# Fitting a minibinder to a bacterial DUF309 protein

Our target is a bacterial protein containing a DUF309 domain, one of the domains of unknown function. The sequence we work with may cover just part of the protein.

Here is the target: MPYKGIFSPSHEQIAAACLKPLHPEAERGLRLYNQAKYFQAHEALENAWHAEQEPDRRLYQGILQAGIAFMHARNGYANGVFSMYARCRRWLAPWPDHCRTIDLGKLKSDLRVLVDSVTTLGPNHIQELDPNLFTKISRV

And here is our starting minibinder, 93 residues long: MKKEEVVKLLKEIKEKLEKLVEGKVTFSEAYALVVKVKNAVKNEKAKAAKQALDVVLHIKSAVIDSEEEAKGDFGWIKKGIKAAEELIKKIES

Predicted complex (target, then binder):
């Protein structure tokens, strides 16, 4: 089924998915993410993505793509930041602010602030990003 | 890893993605090559290899999402081709 910006699981599907525990590889991925080990975090979250079915797997896909956006920002690859943001926001949009003990609201907000900062600085100045923009994922 | 090897890997990805757009290879075949190149560059210290890893992760995500989104649109795949082309030119200049 194509997802041309239309990833719209039902409210019942979202509610059921958010009550489930994090996959153990997603737990490991979040710990790595919070150590700023974004490449390793994406590999762990990808393992969790492979183990899940629709729509649940898109939660992990959105989080891993957010981590790659932060990796691209750290590495000065501005076009990668913009591409990853566009992709992960579609996967993250239907999920509520709190899901599987993750503060997704904060993650979405922190990612948007990062992207706004890259936009404001311009691609030639991405090395000037405030290091405080590289926030951690919060649990609730 | 030598920058000539990085360019060769990027050209292989570019060519595979072009074939994907033309319907000549499957998403699974394209994904396999992308993962192979990711693994070849992920631990390399050379600047070109580190730049390639960023582009390859961008492309890997594009291949995954394009298979799920809209196979006929290929918008994300074409952005991946352009990213590979731009990095090849940067390395060779």
């Amino acid at each position: 089924m194509p997802y041309k910006g239309i990833f719209s699981p039902s409210h019942e599907q979202i509610a059921a998915a958010c009550l489930k525990p994090l996959h153990p590889e997603a737990e490991r991925g979040l710990r790595l993410y919070n150590q700023a080990k974004y490449f390793q975090a994406h590999e762990a979250l990808e393992n969790a993505w492979h183990a899940e079915q629709e729509p649940d797997r898109r939660l992990y896909q959105g989080i891993l793509q957010a981590g790659i956006a932060f990796m691209h920002a750290r590495n000065g690859y501005a076009n990668g930041v913009f591409s990853m943001y566009a992709r992960c926001r579609r996967w993250l949009a239907p999920w509520p602010d709190h899901c599987r003990t993750i503060d997704l609201g904060k993650l979405k907000s922190d990612l948007r602030v990062l992207v706004d900062s890259v936009t404001t600085l311009g691609p030639n100045h991405i090395q000037e990003l405030d290091p405080n923009l590289f926030t951690k994922i919060s649990r609730v | 890893m030598k920058k000539e090897e990085v360019v060769k890997l990027l050209k292989e990805i570019k060519e595979k993605l072009e074939k994907l757009v033309e319907g000549k290879v499957t998403f699974s075949e394209a994904y396999a090559l992308v993962v192979k190149v990711k693994n070849a560059v992920k631990n390399e210290k050379a600047k070109a290899a580190k730049q390639a890893l960023d582009v390859v992760l961008h492309i890997k995500s594009a291949v995954i999402d394009s298979e799920e989104e809209a196979k006929g649109d290929f918008g994300w795949i074409k952005k991946g081709i352009k990213a590979a082309e731009e990095l090849i030119k940067k390395i060779e200049s």

The site is mostly helical. The target's Phe39, Met71, His72, Asn75 and Tyr77 lie toward one end, and its Glu46, Trp49 and Met84 near the middle. Toward the other end, its Arg58, Arg87 and Arg90 supply positive charge. The binder lays its third helix along this surface, with support from the second and fourth.

Every structure and binding outcome we will look at comes from a prediction model, and none is measured. At each step we alter the best design so far, the current lead, and compare the result with it.

## The arginine-rich end and the nearby loop

We begin with the binder's Asp65 to Met. The aspartate forms a salt bridge with the target's Arg87, hydrogen bonds to its Gln61 and Gln65, and rests against its Trp91. With this substitution, the model suggests, the binder may well bind far less avidly. No convincing complex emerges at all. Methionine has no charge and is a poor hydrogen-bond partner, so it probably leaves those polar groups unsatisfied. We keep the aspartate.

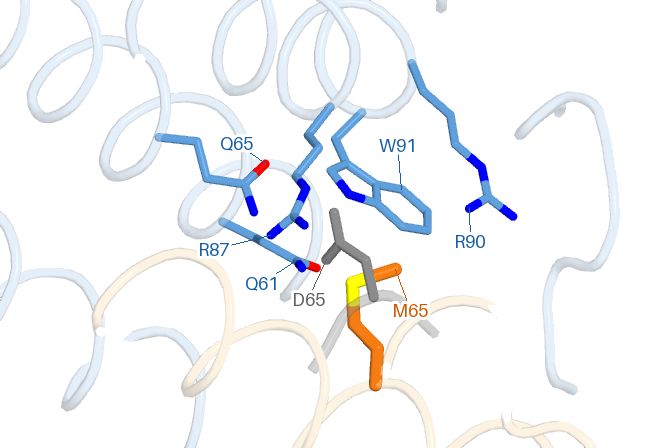
Asp65 to Met near the target's Gln61, Gln65, Arg87 and Trp91, with the old side chain gray, the new one orange and target residues blue. In every panel, a dashed line is a polar contact in that particular model; the discussion ignores those that don't recur across predictions.

Next is Ala70 to Gly, in a binder loop that has no steady contact with the target. Introducing glycine raises the predicted affinity, and this becomes the current lead. The glycine makes no steady contact either, but other residues shift. The binder's Tyr31 and His58 gain hydrogen bonds to the target's Glu46 and Arg87 respectively, while its Ser61 and Asp65 give up some of theirs. Perhaps the loop lets the helix settle differently, though the contacts offer no clear explanation.

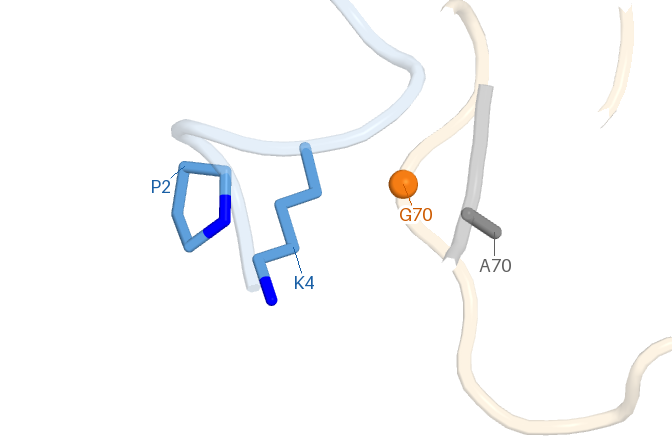
Ala70 to Gly, with the target's Pro2 and Lys4.

## Around the target's Phe39 and Glu46

On the binder's second helix we try Lys42 to Val. The lysine lies against the target's Phe39 and pairs with its Glu43. The prediction classes this mutant as affinity-reducing, so we leave it behind. Valine still touches the ring but cannot form the salt bridge, which may be part of the cost.

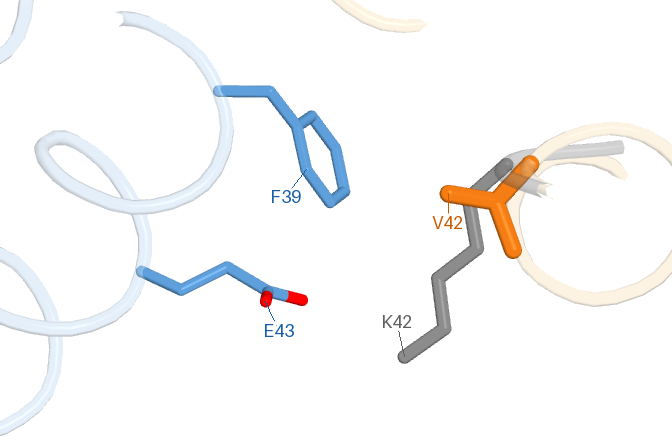
Lys42 to Val beside the target's Phe39 and Glu43.

Now take the same lysine, with the same partners, and try Lys42 to Arg. With arginine, the binder is expected to bind less avidly, and lysine stays. Yet both the packing and the salt bridge survive, so charge cannot be the whole story. In both variants the binder's Tyr31 loses the target's Glu46, and its Ile64 loses the target's Gln61 and Trp91. Either replacement may slightly change how the binder sits.

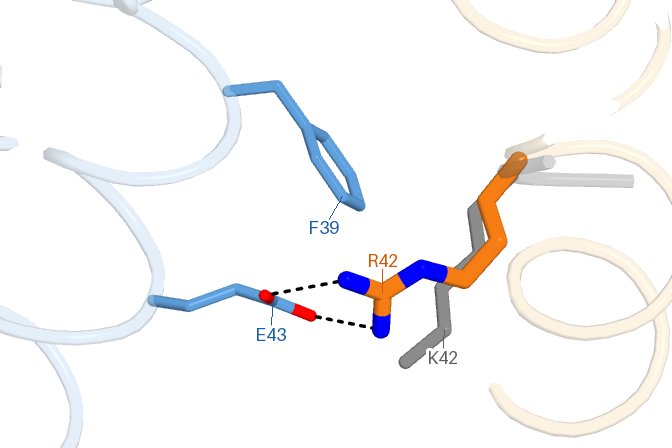
Lys42 to Arg beside the target's Phe39 and Glu43.

Back on the third helix, the step is Ile64 to Arg. The isoleucine packs against the target's Trp49, Gln61 and Trp91. Introducing arginine increases the computed affinity, and we carry it forward. It stays against the target's Trp49 and reaches its Glu46 to make a salt bridge, while the binder's Asp65 and Glu68 gain hydrogen bonds to the target's Gln61. Arginine plausibly suits a spot where an aromatic ring lies near an acid, since it offers a long stem for packing and a charged tip.

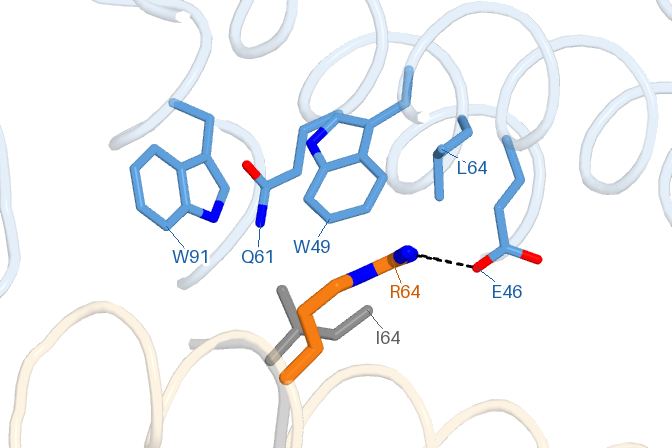
Ile64 to Arg among the target's Glu46, Trp49, Gln61 and Trp91.

## The target's Tyr77 region and the binder's first helix

Consider the binder's His58 to Thr. The histidine hydrogen bonds to the target's Tyr77, packs against that ring and the target's Ser83, and has a backbone hydrogen bond with its Arg87. This mutant comes out roughly affinity-neutral in the prediction, and the current lead stands. Threonine keeps the backbone bond and trades the other contacts for a hydrogen bond to the target's His72, apparently an even exchange.

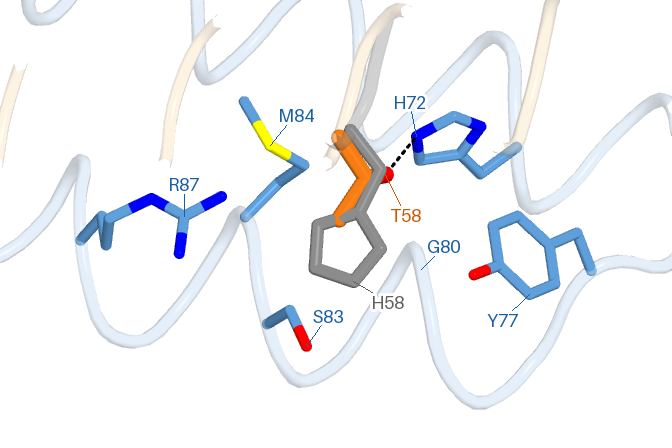
His58 to Thr, with the target's His72, Tyr77, Ser83 and Arg87.

About a turn away we try Val55 to Leu, where the binder's valine rests on the target's Tyr77. With leucine, the binder is predicted to bind much less avidly, so we keep valine. The larger side chain only grazes the tyrosine, and the binder's His58 loses its hold on that ring too. The likely lesson is shape: a compact side chain that branches near the backbone seems to fit where a longer one does not.

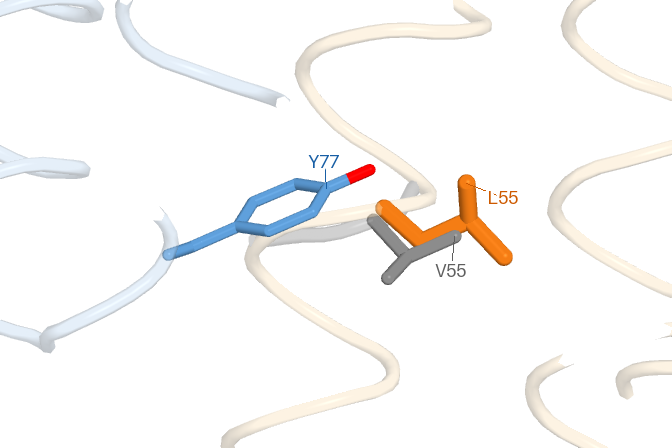
Val55 to Leu beside the target's Tyr77.

On the binder's first helix comes Lys8 to Glu, at a position with no steady target contact. Introducing glutamate leaves the predicted affinity about where it was, and we do not adopt it. The new residue makes no lasting contact either, so the target probably feels little of the charge reversal.

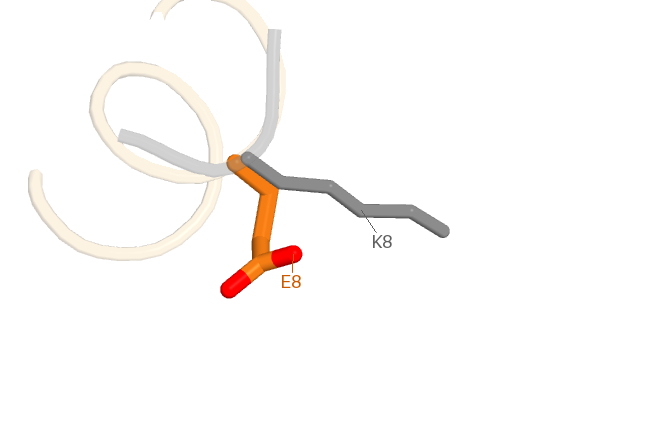
Lys8 to Glu, with no target residue close enough to be drawn.

Then we have the binder's Asp54 to Asn. The aspartate hydrogen bonds to the target's His72 and Asn75 and packs against its Tyr77. The model classes this mutant as strongly affinity-reducing, and we set it aside. Asparagine keeps the target's Asn75 and Tyr77 but loses its His72, and the binder's Leu53 and His58 lose contacts nearby. The two side chains are almost the same size, so the charge, or having two oxygens to accept hydrogen bonds, is probably what matters.

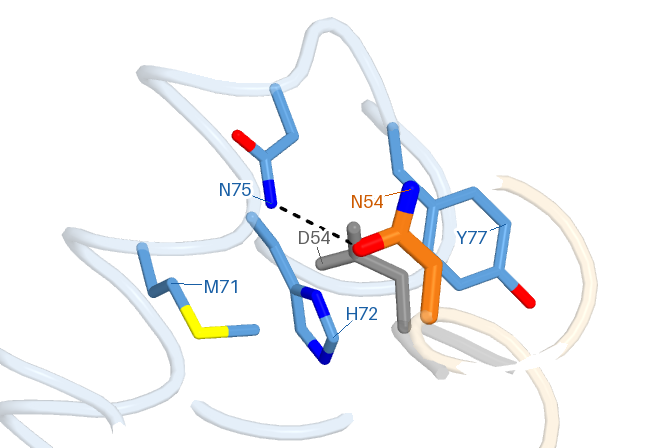
Asp54 to Asn near the target's His72, Asn75 and Tyr77.

## The middle of the site and the hydrophobic patch

This step combines Ala62 to Pro, Arg64 to His and Glu86 to Arg in the binder. The alanine only brushes the target's Arg87, the arginine engages its Glu46 and Trp49, and the glutamate grazes its Asn79. With these together, the binder is expected to bind far less avidly, and we drop them. The model finds no reliable placement. Proline may distort the main binding helix, and histidine is shorter than arginine and usually uncharged, but we cannot assign the blame.

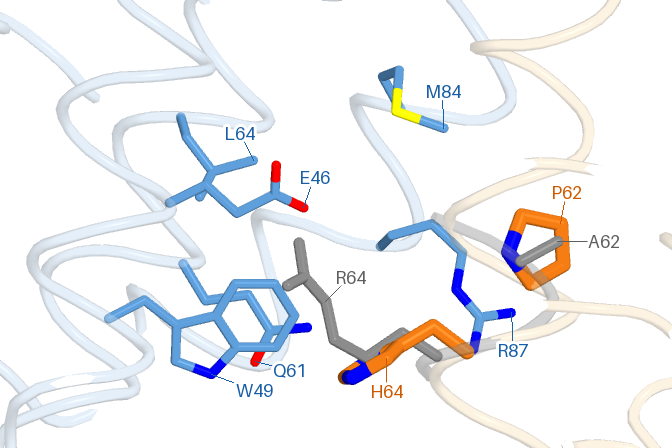
Arg64 to His and Ala62 to Pro, with the target's Glu46, Trp49, Met84 and Arg87.

Another combination is Lys38 to Arg, Leu53 to Phe and Arg64 to Tyr. The binder's lysine touches the target's Phe39 and Glu43, its leucine the target's Phe39 and Met71, and its arginine the target's Glu46 and Trp49. Introducing this set sharply lowers the predicted affinity, and the current lead stands. Again there is no trustworthy complex to inspect. Crowding by the new rings and loss of the charge at position 64 are both possible causes, and this step cannot separate them.

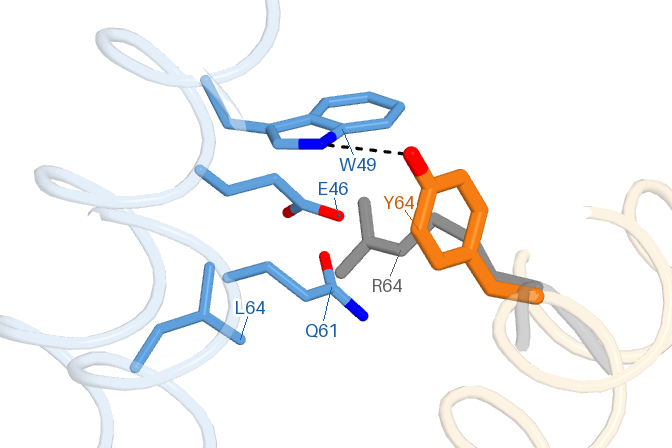
Arg64 to Tyr near the target's Glu46, Trp49 and Gln61.

Now Leu53 to Met, alone, where the binder's leucine spans the target's Phe39 and Met71. The computed verdict is affinity-reducing, so leucine stays. Methionine keeps the target's Phe39 but lets go of its Met71, although the binder's Leu57 picks up the target's His42. A branched side chain may fill this space better than a flexible, straight one.

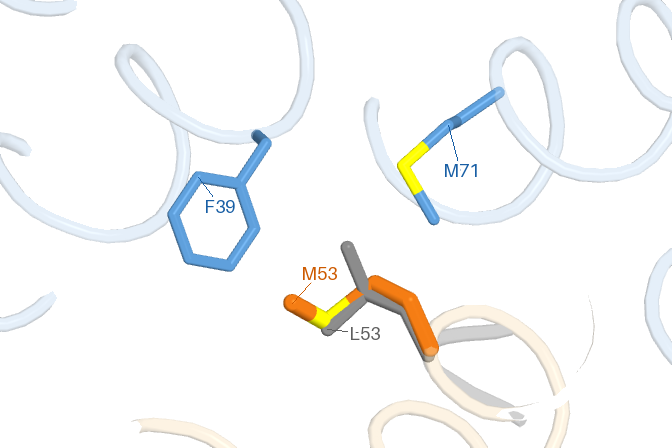
Leu53 to Met, with the target's Phe39 and Met71.

We next combine Lys42 to Ser, Leu57 to Phe and Glu86 to Asn. The binder's lysine meets the target's Phe39 and Glu43, its leucine packs on the target's Phe39 and Met71, and its glutamate just reaches the target's Asn79. With these substitutions, the model suggests, the binder may well bind much less avidly, and none is kept. Serine loses the salt bridge, and asparagine has no steady partner. Phenylalanine adds contacts with the target's His42 and Ile68, but the binder's Leu53, Val55 and His58 all lose contacts. The ring may be wedging its neighbors away, though the other changes could contribute.

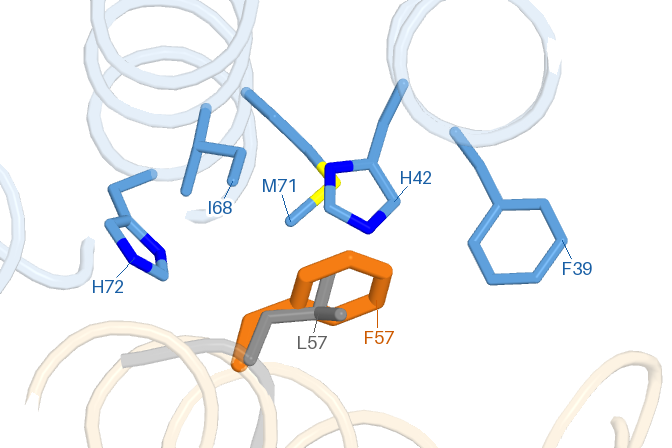
Leu57 to Phe among the target's Phe39, His42, Ile68 and Met71.

## The binder's loops and third helix

We return to the binder's loop for Gly70 to Ser. The glycine lies just within reach of the target's Lys4. Introducing serine keeps the predicted affinity about the same, and we stay with glycine. Serine has no steady contact, so whatever favored glycine over alanine does not seem unique to glycine.

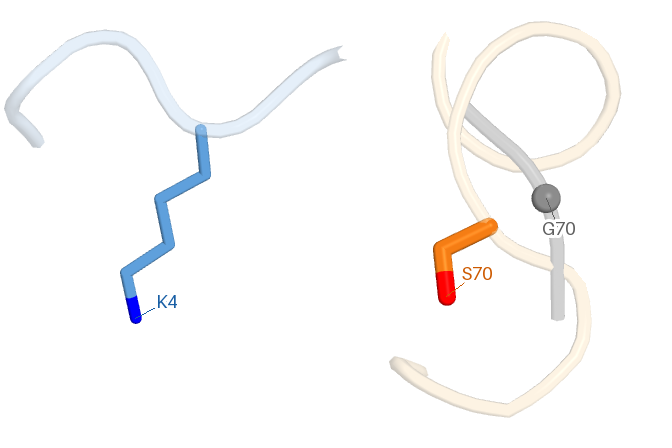
Gly70 to Ser near the target's Lys4.

Now we put together the binder's Ala46 to Ser, His58 to Thr and Ala62 to Leu. Ala46 sits in a loop with no steady contact, His58 touches the target's Tyr77, Ser83 and Arg87, and Ala62 only skims that arginine. The prediction classes this mutant as affinity-enhancing, and it becomes the current lead.

The serine still has no steady partner. Threonine hydrogen bonds to the target's His72 and packs on its Met84, and leucine settles against its Met84 and Arg87. The binder's Glu69 also gains a salt bridge to that arginine, while its Lys38 and Lys60 lose the target's Phe39 and His42 respectively. Threonine alone was neutral, so it is tempting to think leucine fills spare room, but the credit belongs to the combination.

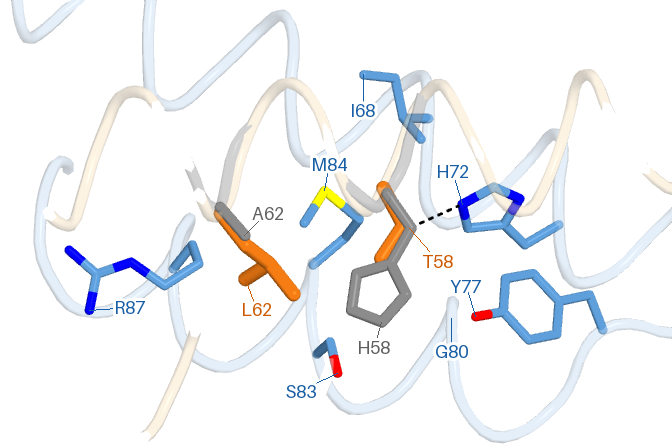
His58 to Thr and Ala62 to Leu, with the target's His72, Met84 and Arg87.

Further along is the binder's Glu68 to Val. The glutamate makes a salt bridge with the target's Arg58 and a hydrogen bond to its Gln61. With valine, the binder is expected to bind much as before, and we retain glutamate. Valine packs against the same arginine, and the binder's Ser61 regains a hydrogen bond to the target's Gln65. These may offset the lost salt bridge.

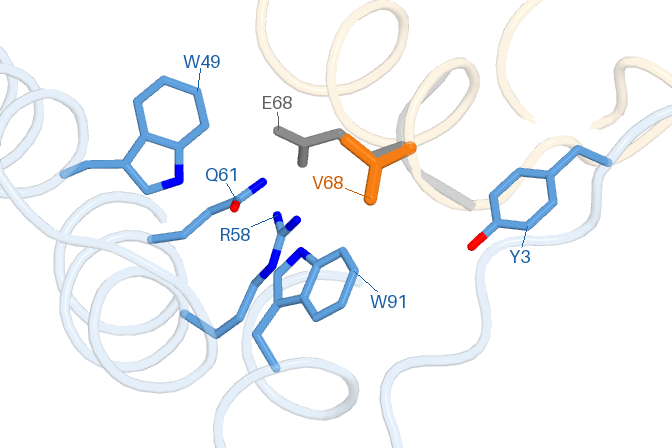
Glu68 to Val near the target's Arg58 and Gln61.

Then comes Ser61 to Trp, where the binder's serine touches the target's Met84. Introducing tryptophan leaves the computed affinity essentially unchanged, so serine stays. The ring keeps that contact and adds the target's Glu46, Trp49, Gln61 and Leu64, while the binder's Leu57 shifts from the target's Met71 to its Ile68. Covering polar groups may cancel the benefit of the extra packing.

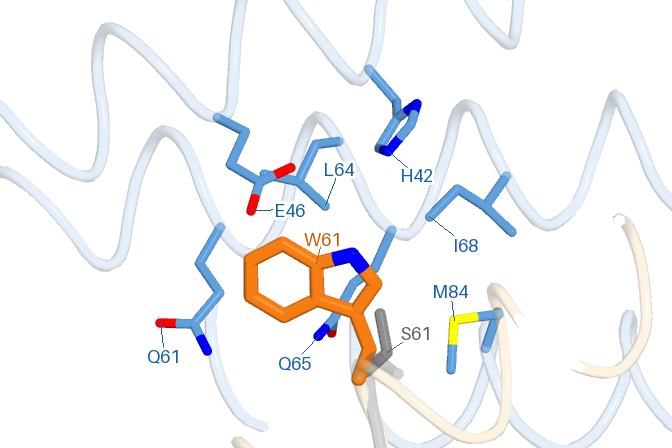
Ser61 to Trp among the target's Glu46, Gln61, Leu64 and Met84.

## What this target wants from a binder

Our best design carries Ala46 to Ser, His58 to Thr, Ala62 to Leu, Ile64 to Arg and Ala70 to Gly. It is predicted to bind far better than the starting design, with a confidently modelled interface.

Its sequence is: MKKEEVVKLLKEIKEKLEKLVEGKVTFSEAYALVVKVKNAVKNEKSKAAKQALDVVLTIKSLVRDSEEEGKGDFGWIKKGIKAAEELIKKIES

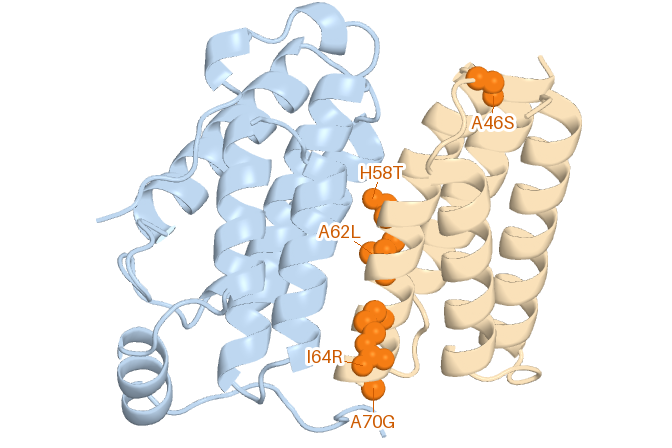
The whole final complex, with the target pale blue, the binder pale orange and the side chains that differ from the start as orange spheres.

The predictions favor a helix held by an aspartate toward each end. The binder's Asp54 meets the target's His72 and Asn75, and its Asp65 meets the target's Gln61, Gln65 and Arg87. Around the target's Phe39, Met71 and Tyr77, they favor the binder's modestly sized aliphatic residues, Leu53, Val55 and Leu57, with its Lys42 reaching the target's Glu43.

In the middle, they favor the binder's Thr58 and Leu62 against the target's Met84, adopted along with Ser46. They also prefer arginine at binder position 64, against the target's Trp49, although in the best design it is the binder's Lys60 that pairs with the target's Glu46. The binder's Glu69 and Trp76, never varied here, add contacts around the target's Arg87. Binder positions 8, 61 and 68 tolerate the substitutions tried, and position 70 accepts glycine or serine.

The predictions argue against neutralizing either aspartate, replacing the binder's Lys42, or reshaping the side chains at its positions 53 and 55. They also suggest caution with proline in the binding helix and new rings near the target's Phe39, though those appear only in combinations. On this surface they favor matching charge and shape over simply adding contact.